Mutating a nanobody against a nucleoplasmin-like domain

The target was a nucleoplasmin-like domain-containing protein from Mesangiospermae.

Target sequence: MEFWGIEVKPGETVKCEPGDDKYLHLSQASLGESKKDKGNESVPVYLKFDDKQLVIGTLSADKCPQITYDLVFEKEFELSHSWKKGSVFFVGYKTEIPDEGYPF

Starting nanobody, numbered sequentially rather than by an antibody scheme: QVQLQESGGGLVQPGGSLRLSCAASGDVVLILIIGWYRQAPGHQRELVAVKRITRPAKYTESVKGRFTISRDNARKMVYLQMNSLKPEDTAVYYCNALQLVNRGGELEEYDYWGQGTQVTVSS

All structures and binding effects here were computed predictions, not measurements.

Versus the starting design, our first baseline, p.Arg52Ile/p.Thr54Val/p.Glu109Met was predicted to bind far worse. In the binder's CDR2, Arg52 had formed a salt bridge with target Asp99, and Thr54 had hydrogen-bonded to target Asp21. In CDR3, Glu109 had hydrogen-bonded to target Tyr23. The hydrophobic replacements lacked the groups for those bonds, but the variant could not be placed reliably, and no single mutation could be blamed.

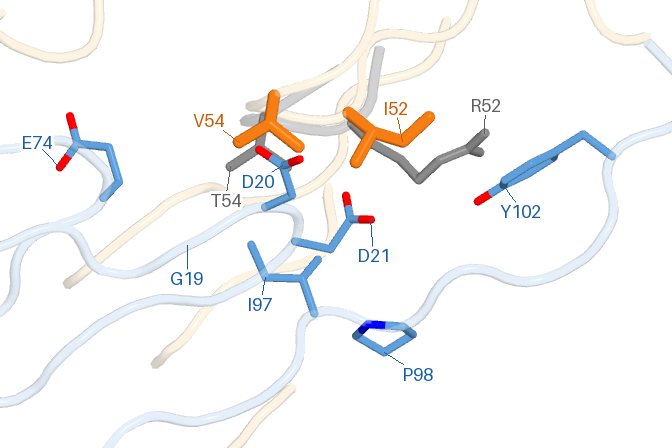
p.Arg52Ile/p.Thr54Val laid onto the earlier pose, with old side chains gray, new ones orange and target residues, including Asp21, Ile97 and Tyr102, blue. Only one of the repeated predictions is pictured each time, with dashes for its possible hydrogen bonds; only those that persist from model to model count as bonds in the text.

The binder was next altered by p.Arg55Leu/p.Asn102Leu, and its predicted grip loosened greatly. Arg55 in CDR2 had paired with both Asp21 and Asp99 of the target, while Asn102 in CDR3 had hydrogen-bonded to target Asp70. No dependable complex emerged. Leucine offers a carboxylate neither charge nor a hydrogen bond, so either mutation could have left an acidic loop without its partner.

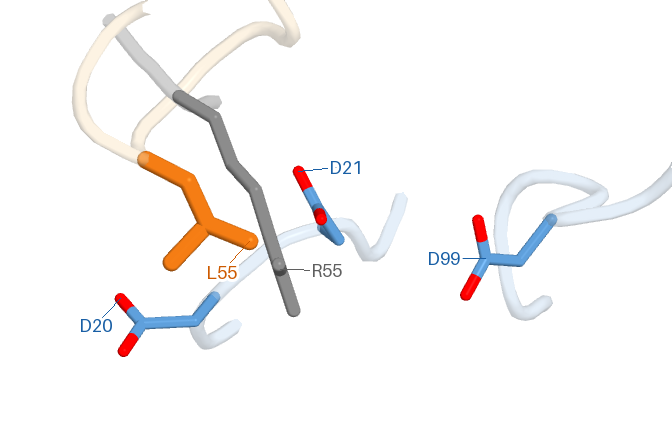
p.Arg55Leu beside target Asp20, Asp21 and Asp99.

Variant p.Ile53Leu/p.Asn102Arg behaved in the predictions as an improved binder and became the baseline. Leu53 in CDR2 kept the isoleucine's contacts with target Glu74 and Ile97 and added a backbone hydrogen bond to target Asp21. Arg102 turned the hydrogen bond with target Asp70 into a salt bridge. Elsewhere, binder Val50 and Arg52 reached target Phe104 and binder Thr54 met target Asp20, although Arg52 lost its close packing with Asp99. Charge pairing and a better-seated CDR2 were both plausible causes, and this variant did not separate them.

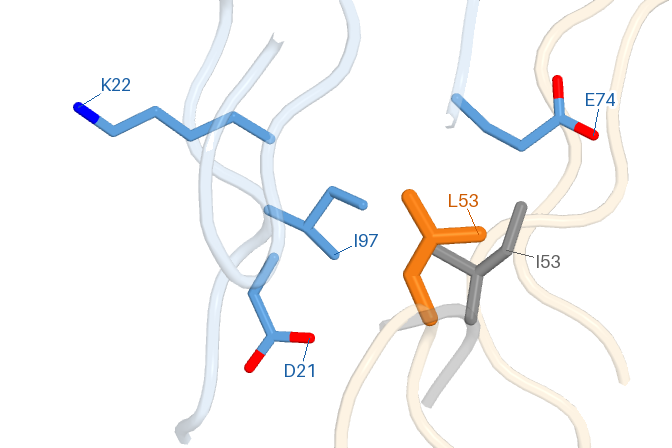
p.Ile53Leu among target Asp21, Lys22, Glu74 and Ile97.

The thing to know about p.Arg52Val/p.Thr54Val is that it left the predicted interaction about the same, so it was not kept. Val52 gave up the arginine's salt bridge to target Asp99 and its hydrogen bond to the Phe104 backbone, and only grazed the surface. Val54 lost the threonine's hydrogen bonds to target Asp21 and rested against Asp20 and Lys75. Meanwhile, binder Leu53 exchanged target Glu74 for packing with Asp21 and Lys22. Either the lost polar bonds were worth little, as exposed ones often are, or the repacking made up for them.

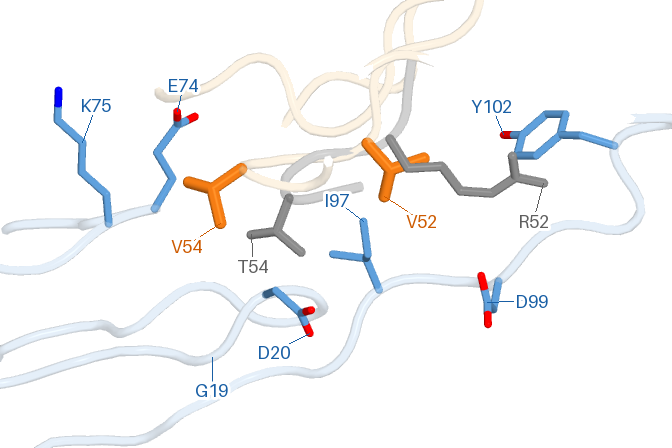
p.Arg52Val/p.Thr54Val with target Asp20, Lys75, Ile97, Asp99 and Tyr102.

With p.Arg55Lys in place, the binder was predicted to roughly match the baseline, which kept its arginine. Lysine lay against target Asp21 and formed salt bridges to Asp21 and Asp99, just as arginine had. A positive charge on a long, flexible arm seemed sufficient here.

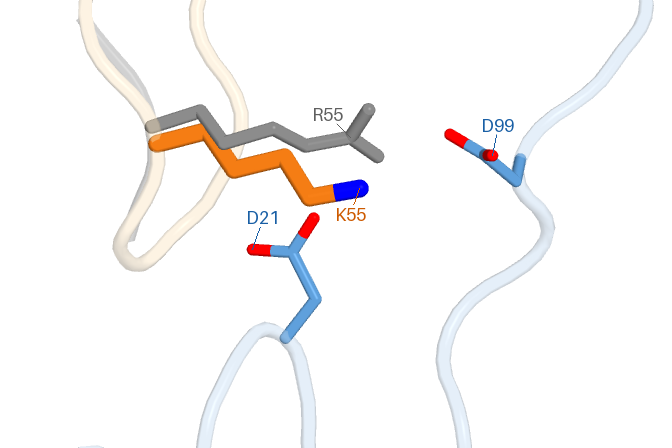
p.Arg55Lys with target Asp21 and Asp99.

Introducing p.Leu30Tyr/p.Arg52Val/p.Thr54Val raised predicted binding, and all three mutations were carried forward. Leu30 in CDR1 had simply leaned on target Glu74. Tyr30 covered both Val72 and Glu74 and hydrogen-bonded to the latter. The valines again gave up the polar bonds of Arg52 and Thr54, with Val52 brushing target Tyr102 and Val54 settling against Glu74. Binder framework Arg71 gained a salt bridge to Glu74, binder Val29 moved from target Val72 to Asp70, and Arg55 lost its bridge to target Asp99. Since the valine pair alone had been neutral, the gain pointed to Tyr30, at least in their company. Its ring and hydroxyl probably suited a patch where a hydrophobic side chain lay next to a carboxylate.

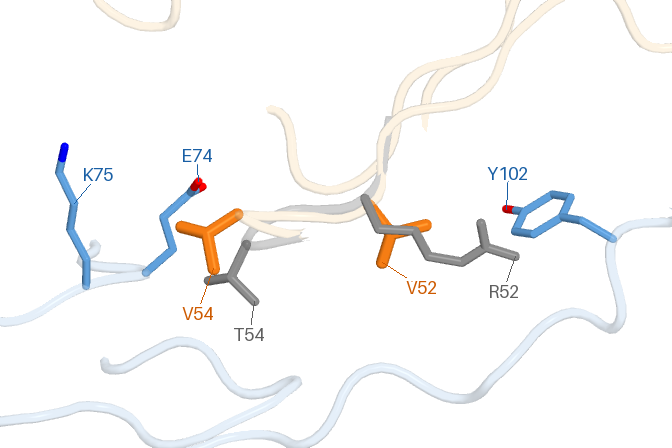
p.Arg52Val/p.Thr54Val near target Glu74, Lys75 and Tyr102, with the old binder laid onto the new pose.

Versus this baseline, p.Tyr30Leu/p.Leu53Gly was predicted to bind far worse, and its position on the target was uncertain. The reversion removed the tyrosine's hydrogen bond to target Glu74, while glycine deleted the side chain lodged among target Asp21, Glu74 and Ile97. Earlier designs had docked with Leu30, so I suspected that a gap and a floppier loop at position 53 added to the damage.

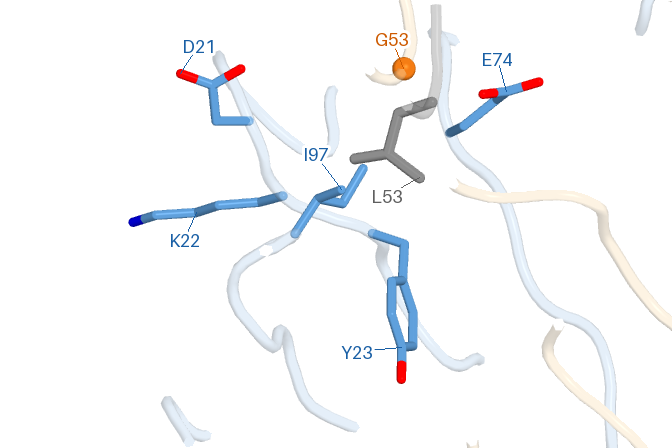
p.Leu53Gly among target Asp21, Lys22, Tyr23, Glu74 and Ile97.

The binder was then altered by p.Leu53Phe alone, which sharply loosened its modelled grip. There was no trustworthy complex to inspect, but the loss belonged to this one position. Hydrophobicity was evidently not enough. The space among target Asp21, Glu74 and Ile97 had accepted isoleucine and leucine, and a rigid aromatic ring was probably too large or the wrong shape.

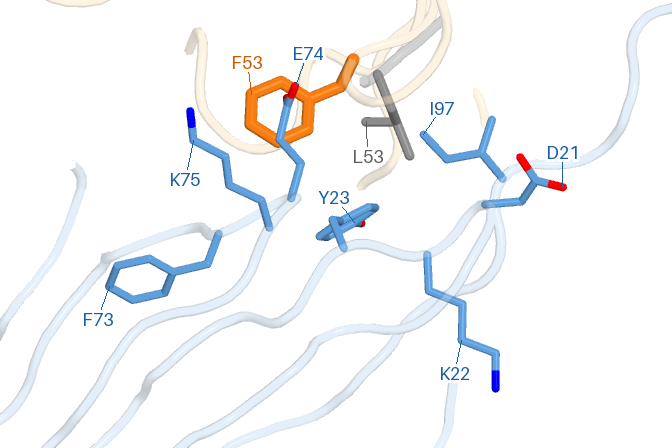
p.Leu53Phe laid onto the earlier pose, near target Asp21, Tyr23, Phe73, Glu74 and Ile97.

Variant p.Tyr30Leu/p.Arg102Asn behaved computationally as a badly compromised binder, with no settled placement. It restored two starting residues, removing the tyrosine that covered target Val72 and Glu74 and the charge that paired with target Asp70. Leu30 had docked alongside the two valines when Arg102 was present, which suggested that the salt bridge mattered in this background, though the size of each contribution was unknown.

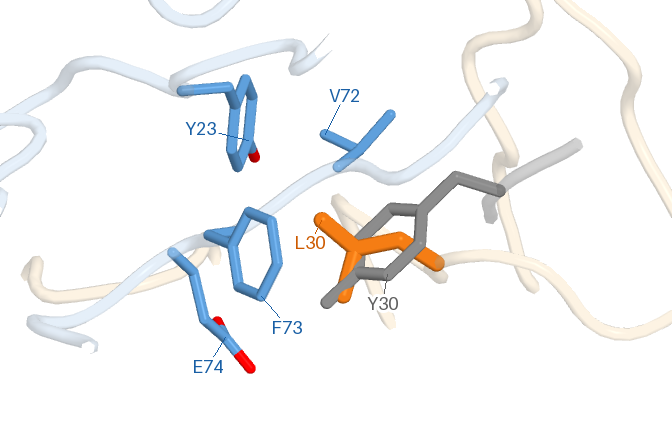
p.Tyr30Leu beside target Tyr23, Val72, Phe73 and Glu74.

The main point about p.Glu109Tyr is that it greatly weakened the predicted interaction. Tyr109 retained the hydrogen bond to target Tyr23 and added packing against it, and binder Arg55 regained its salt bridge to target Asp99. These contacts did not explain the loss, and judging by them alone would have been misleading. Glu109 stayed.

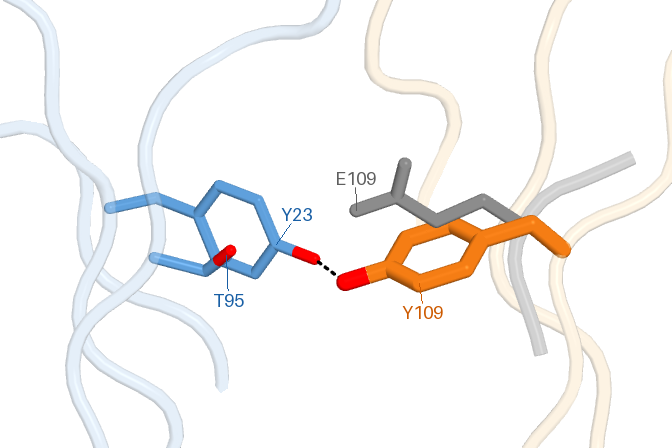
p.Glu109Tyr with target Tyr23 and Thr95.

With p.Arg55His/p.Lys58Phe/p.Arg102Glu in place, the binder was predicted to fall far short of the baseline and could not be docked with confidence. Arg55 and Arg102 had formed salt bridges with target Asp21 and Asp70, respectively, and Lys58 in CDR2 had lain against target Phe104. The mutations stripped positive charge from a binder facing an acidic surface and put a carboxylate where Asp70's partner had been. Poorer electrostatics was a reasonable reading of the combined effect.

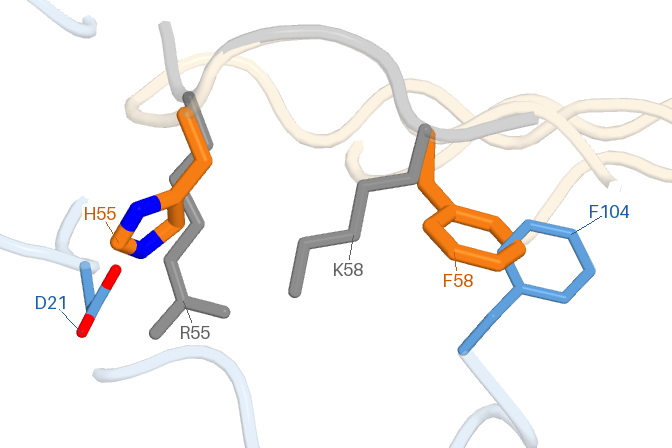
p.Arg55His/p.Lys58Phe laid onto the earlier pose, with target Asp21 and Phe104.

Introducing p.Tyr30Asn/p.Leu53Tyr lowered predicted binding severely and left the binding mode unresolved. Asparagine could still donate a hydrogen bond but lacked the reach and surface with which Tyr30 had spanned target Val72 and Glu74. Tyrosine at 53 again put a ring where leucine had fitted against target Asp21, Glu74 and Ile97. Given the phenylalanine result, that alone might have sufficed.

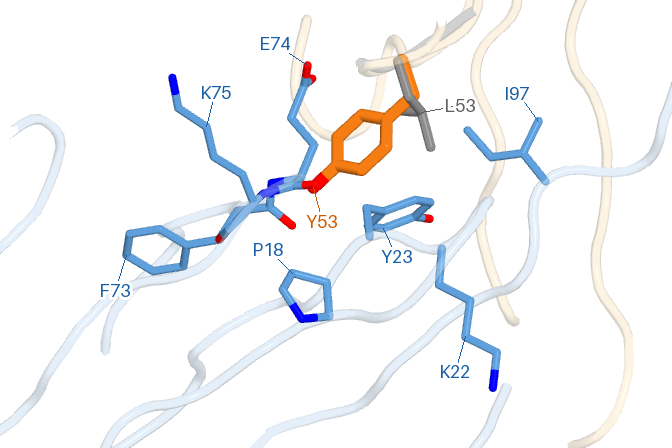
p.Leu53Tyr laid onto the earlier pose, near target Lys22, Tyr23, Phe73, Glu74 and Ile97.

Compared with the baseline, p.Leu53Met/p.Tyr59His was computed to bind far worse, without a credible complex. Tyr59 in CDR2 had only skimmed target Phe104, whereas Leu53 had been well engaged with Asp21, Glu74 and Ile97. Flexible, unbranched methionine may have filled that space poorly, but histidine at 59 could also have disturbed the nanobody's own structure.

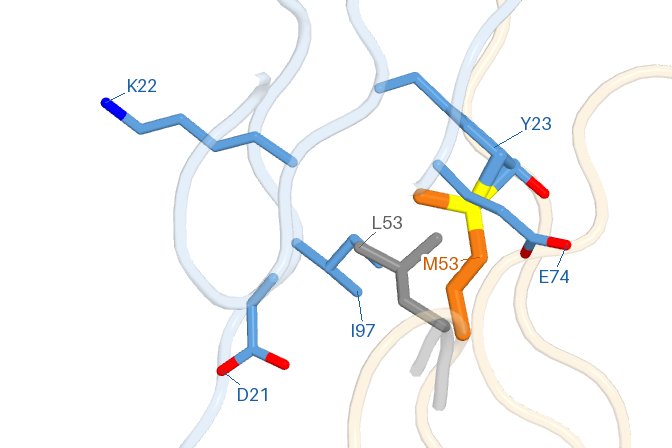
p.Leu53Met among target Asp21, Lys22, Tyr23, Glu74 and Ile97.

The binder's CDR3 was altered by p.Leu100Ala/p.Leu107Gln, and its predicted hold became much weaker. Leu100 had rested on target Tyr23 and Leu107 on His25, both ring side chains on a strand. Shortening one leucine and making the other polar presumably removed hydrophobic cover from that surface, although the model was too uncertain to show new contacts.

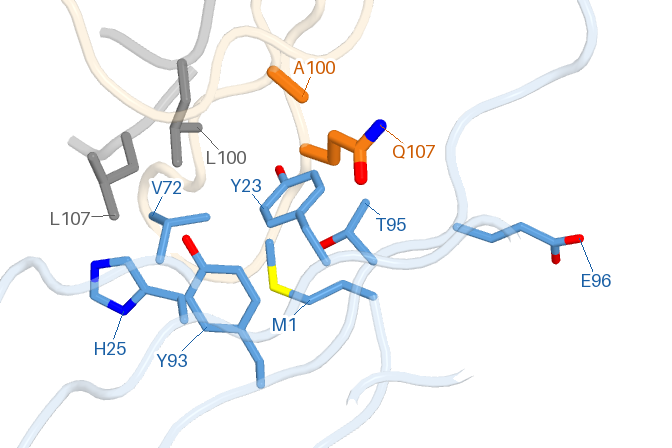
p.Leu100Ala/p.Leu107Gln laid onto the earlier pose, with target Tyr23, His25, Val72 and Tyr93.

Variant p.Arg55Lys, now made on the baseline carrying Tyr30, Val52 and Val54, behaved as a better predicted binder and was kept. Arg55 in this background had paired only with target Asp21. Lys55 preserved that salt bridge and also touched Asp99, while binder Val52 came against Asp99 and binder Lys58 formed a salt bridge with it. The same mutation had been neutral when Arg52 and Arg55 already held Asp99. It probably helped here by letting CDR2 re-engage that residue, so its value depended on its neighbours.

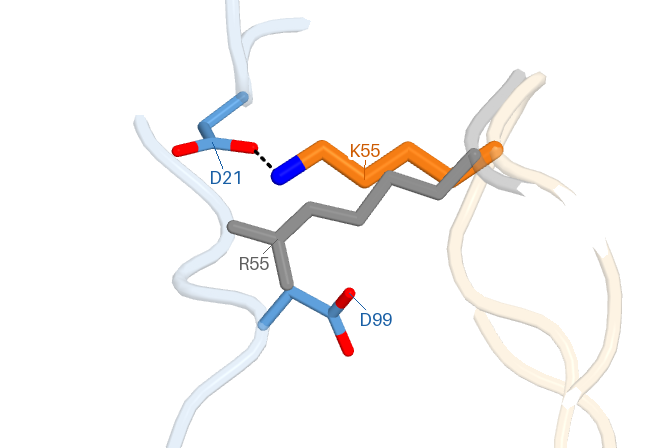
p.Arg55Lys alongside target Asp21 and Asp99.

The thing to note about p.Leu107Gln is that it greatly weakened the modelled interaction by itself, leaving no reliable placement. In the new baseline, Leu107 had sat against target His25 and Tyr93. Glutamine is of broadly similar size, so the likely problem was its amide, which is costly to remove from water and a poor substitute for hydrocarbon against those rings.

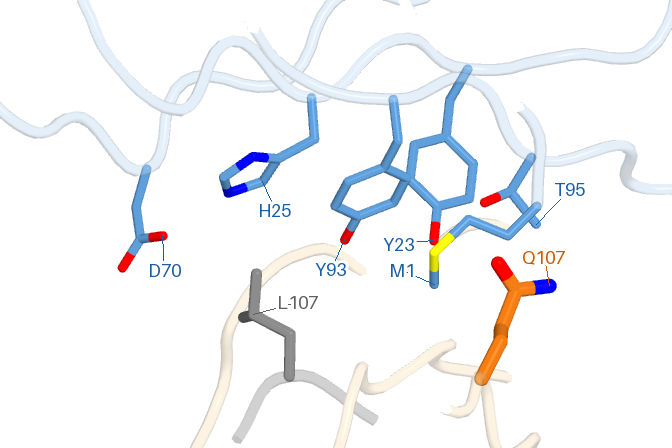
p.Leu107Gln laid onto the earlier pose, near target Tyr23, His25, Asp70 and Tyr93.

With p.Leu107Asp in place, the binder was predicted to underperform the baseline by a wide margin. Asp107 hydrogen-bonded to target His25, but it lost the leucine's packing with His25 and Tyr93 and brought a negative charge close to target Asp70. As neutral glutamine had also failed, lost hydrophobic contact was the likely common cause, with repulsion an added penalty.

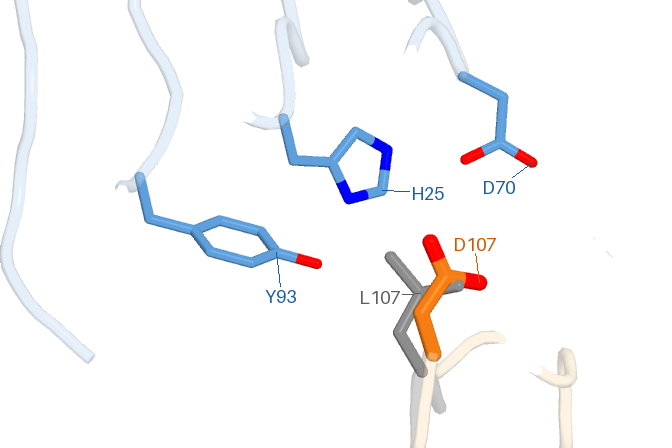
p.Leu107Asp with target His25, Asp70 and Tyr93.

The best design overall carried p.Leu30Tyr/p.Arg52Val/p.Ile53Leu/p.Thr54Val/p.Arg55Lys/p.Asn102Arg. It was predicted to bind far better than the starting nanobody, with a confidently modelled interface.

Final sequence: QVQLQESGGGLVQPGGSLRLSCAASGDVVYILIIGWYRQAPGHQRELVAVKVLVKPAKYTESVKGRFTISRDNARKMVYLQMNSLKPEDTAVYYCNALQLVRRGGELEEYDYWGQGTQVTVSS

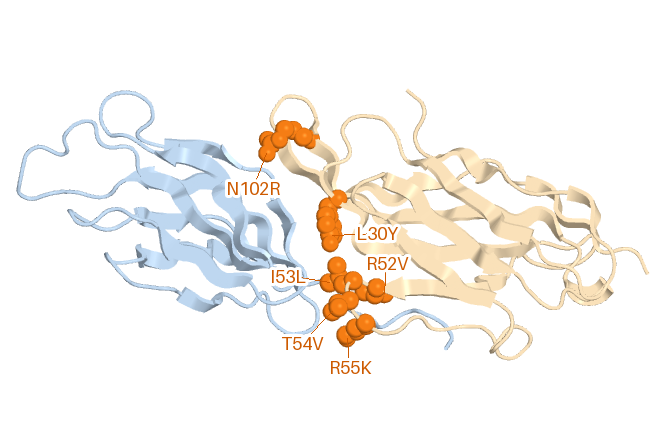
The whole final complex, with the target pale blue, the binder pale orange and the side chains that differ from the start as orange spheres.

The predictions favored a binder that combined well-fitted hydrophobic side chains with positive charges facing the target's acidic loops. The clearest preferences were leucine at binder position 53, among target Asp21, Lys22, Glu74 and Ile97, leucine at 107 against target His25 and Tyr93, and tyrosine at 30 across target Val72 and Glu74. Binder Lys55, Lys58, Arg71 and Arg102 paired with target Asp21, Asp99, Glu74 and Asp70, respectively. Binder Leu100 and Glu109 met target Tyr23, and valine was sufficient at 52 and 54. Binder Leu47, Val50 and Thr60 supported the target's tail from Tyr102 to Phe104, though they were never varied.

The predictions argued against phenylalanine at 53, a polar or acidic residue at 107 and tyrosine at 109. On the less direct evidence of combined mutations, they also favored keeping position 53 branched and aliphatic, and avoiding any loss of positive charge at 55 and 102.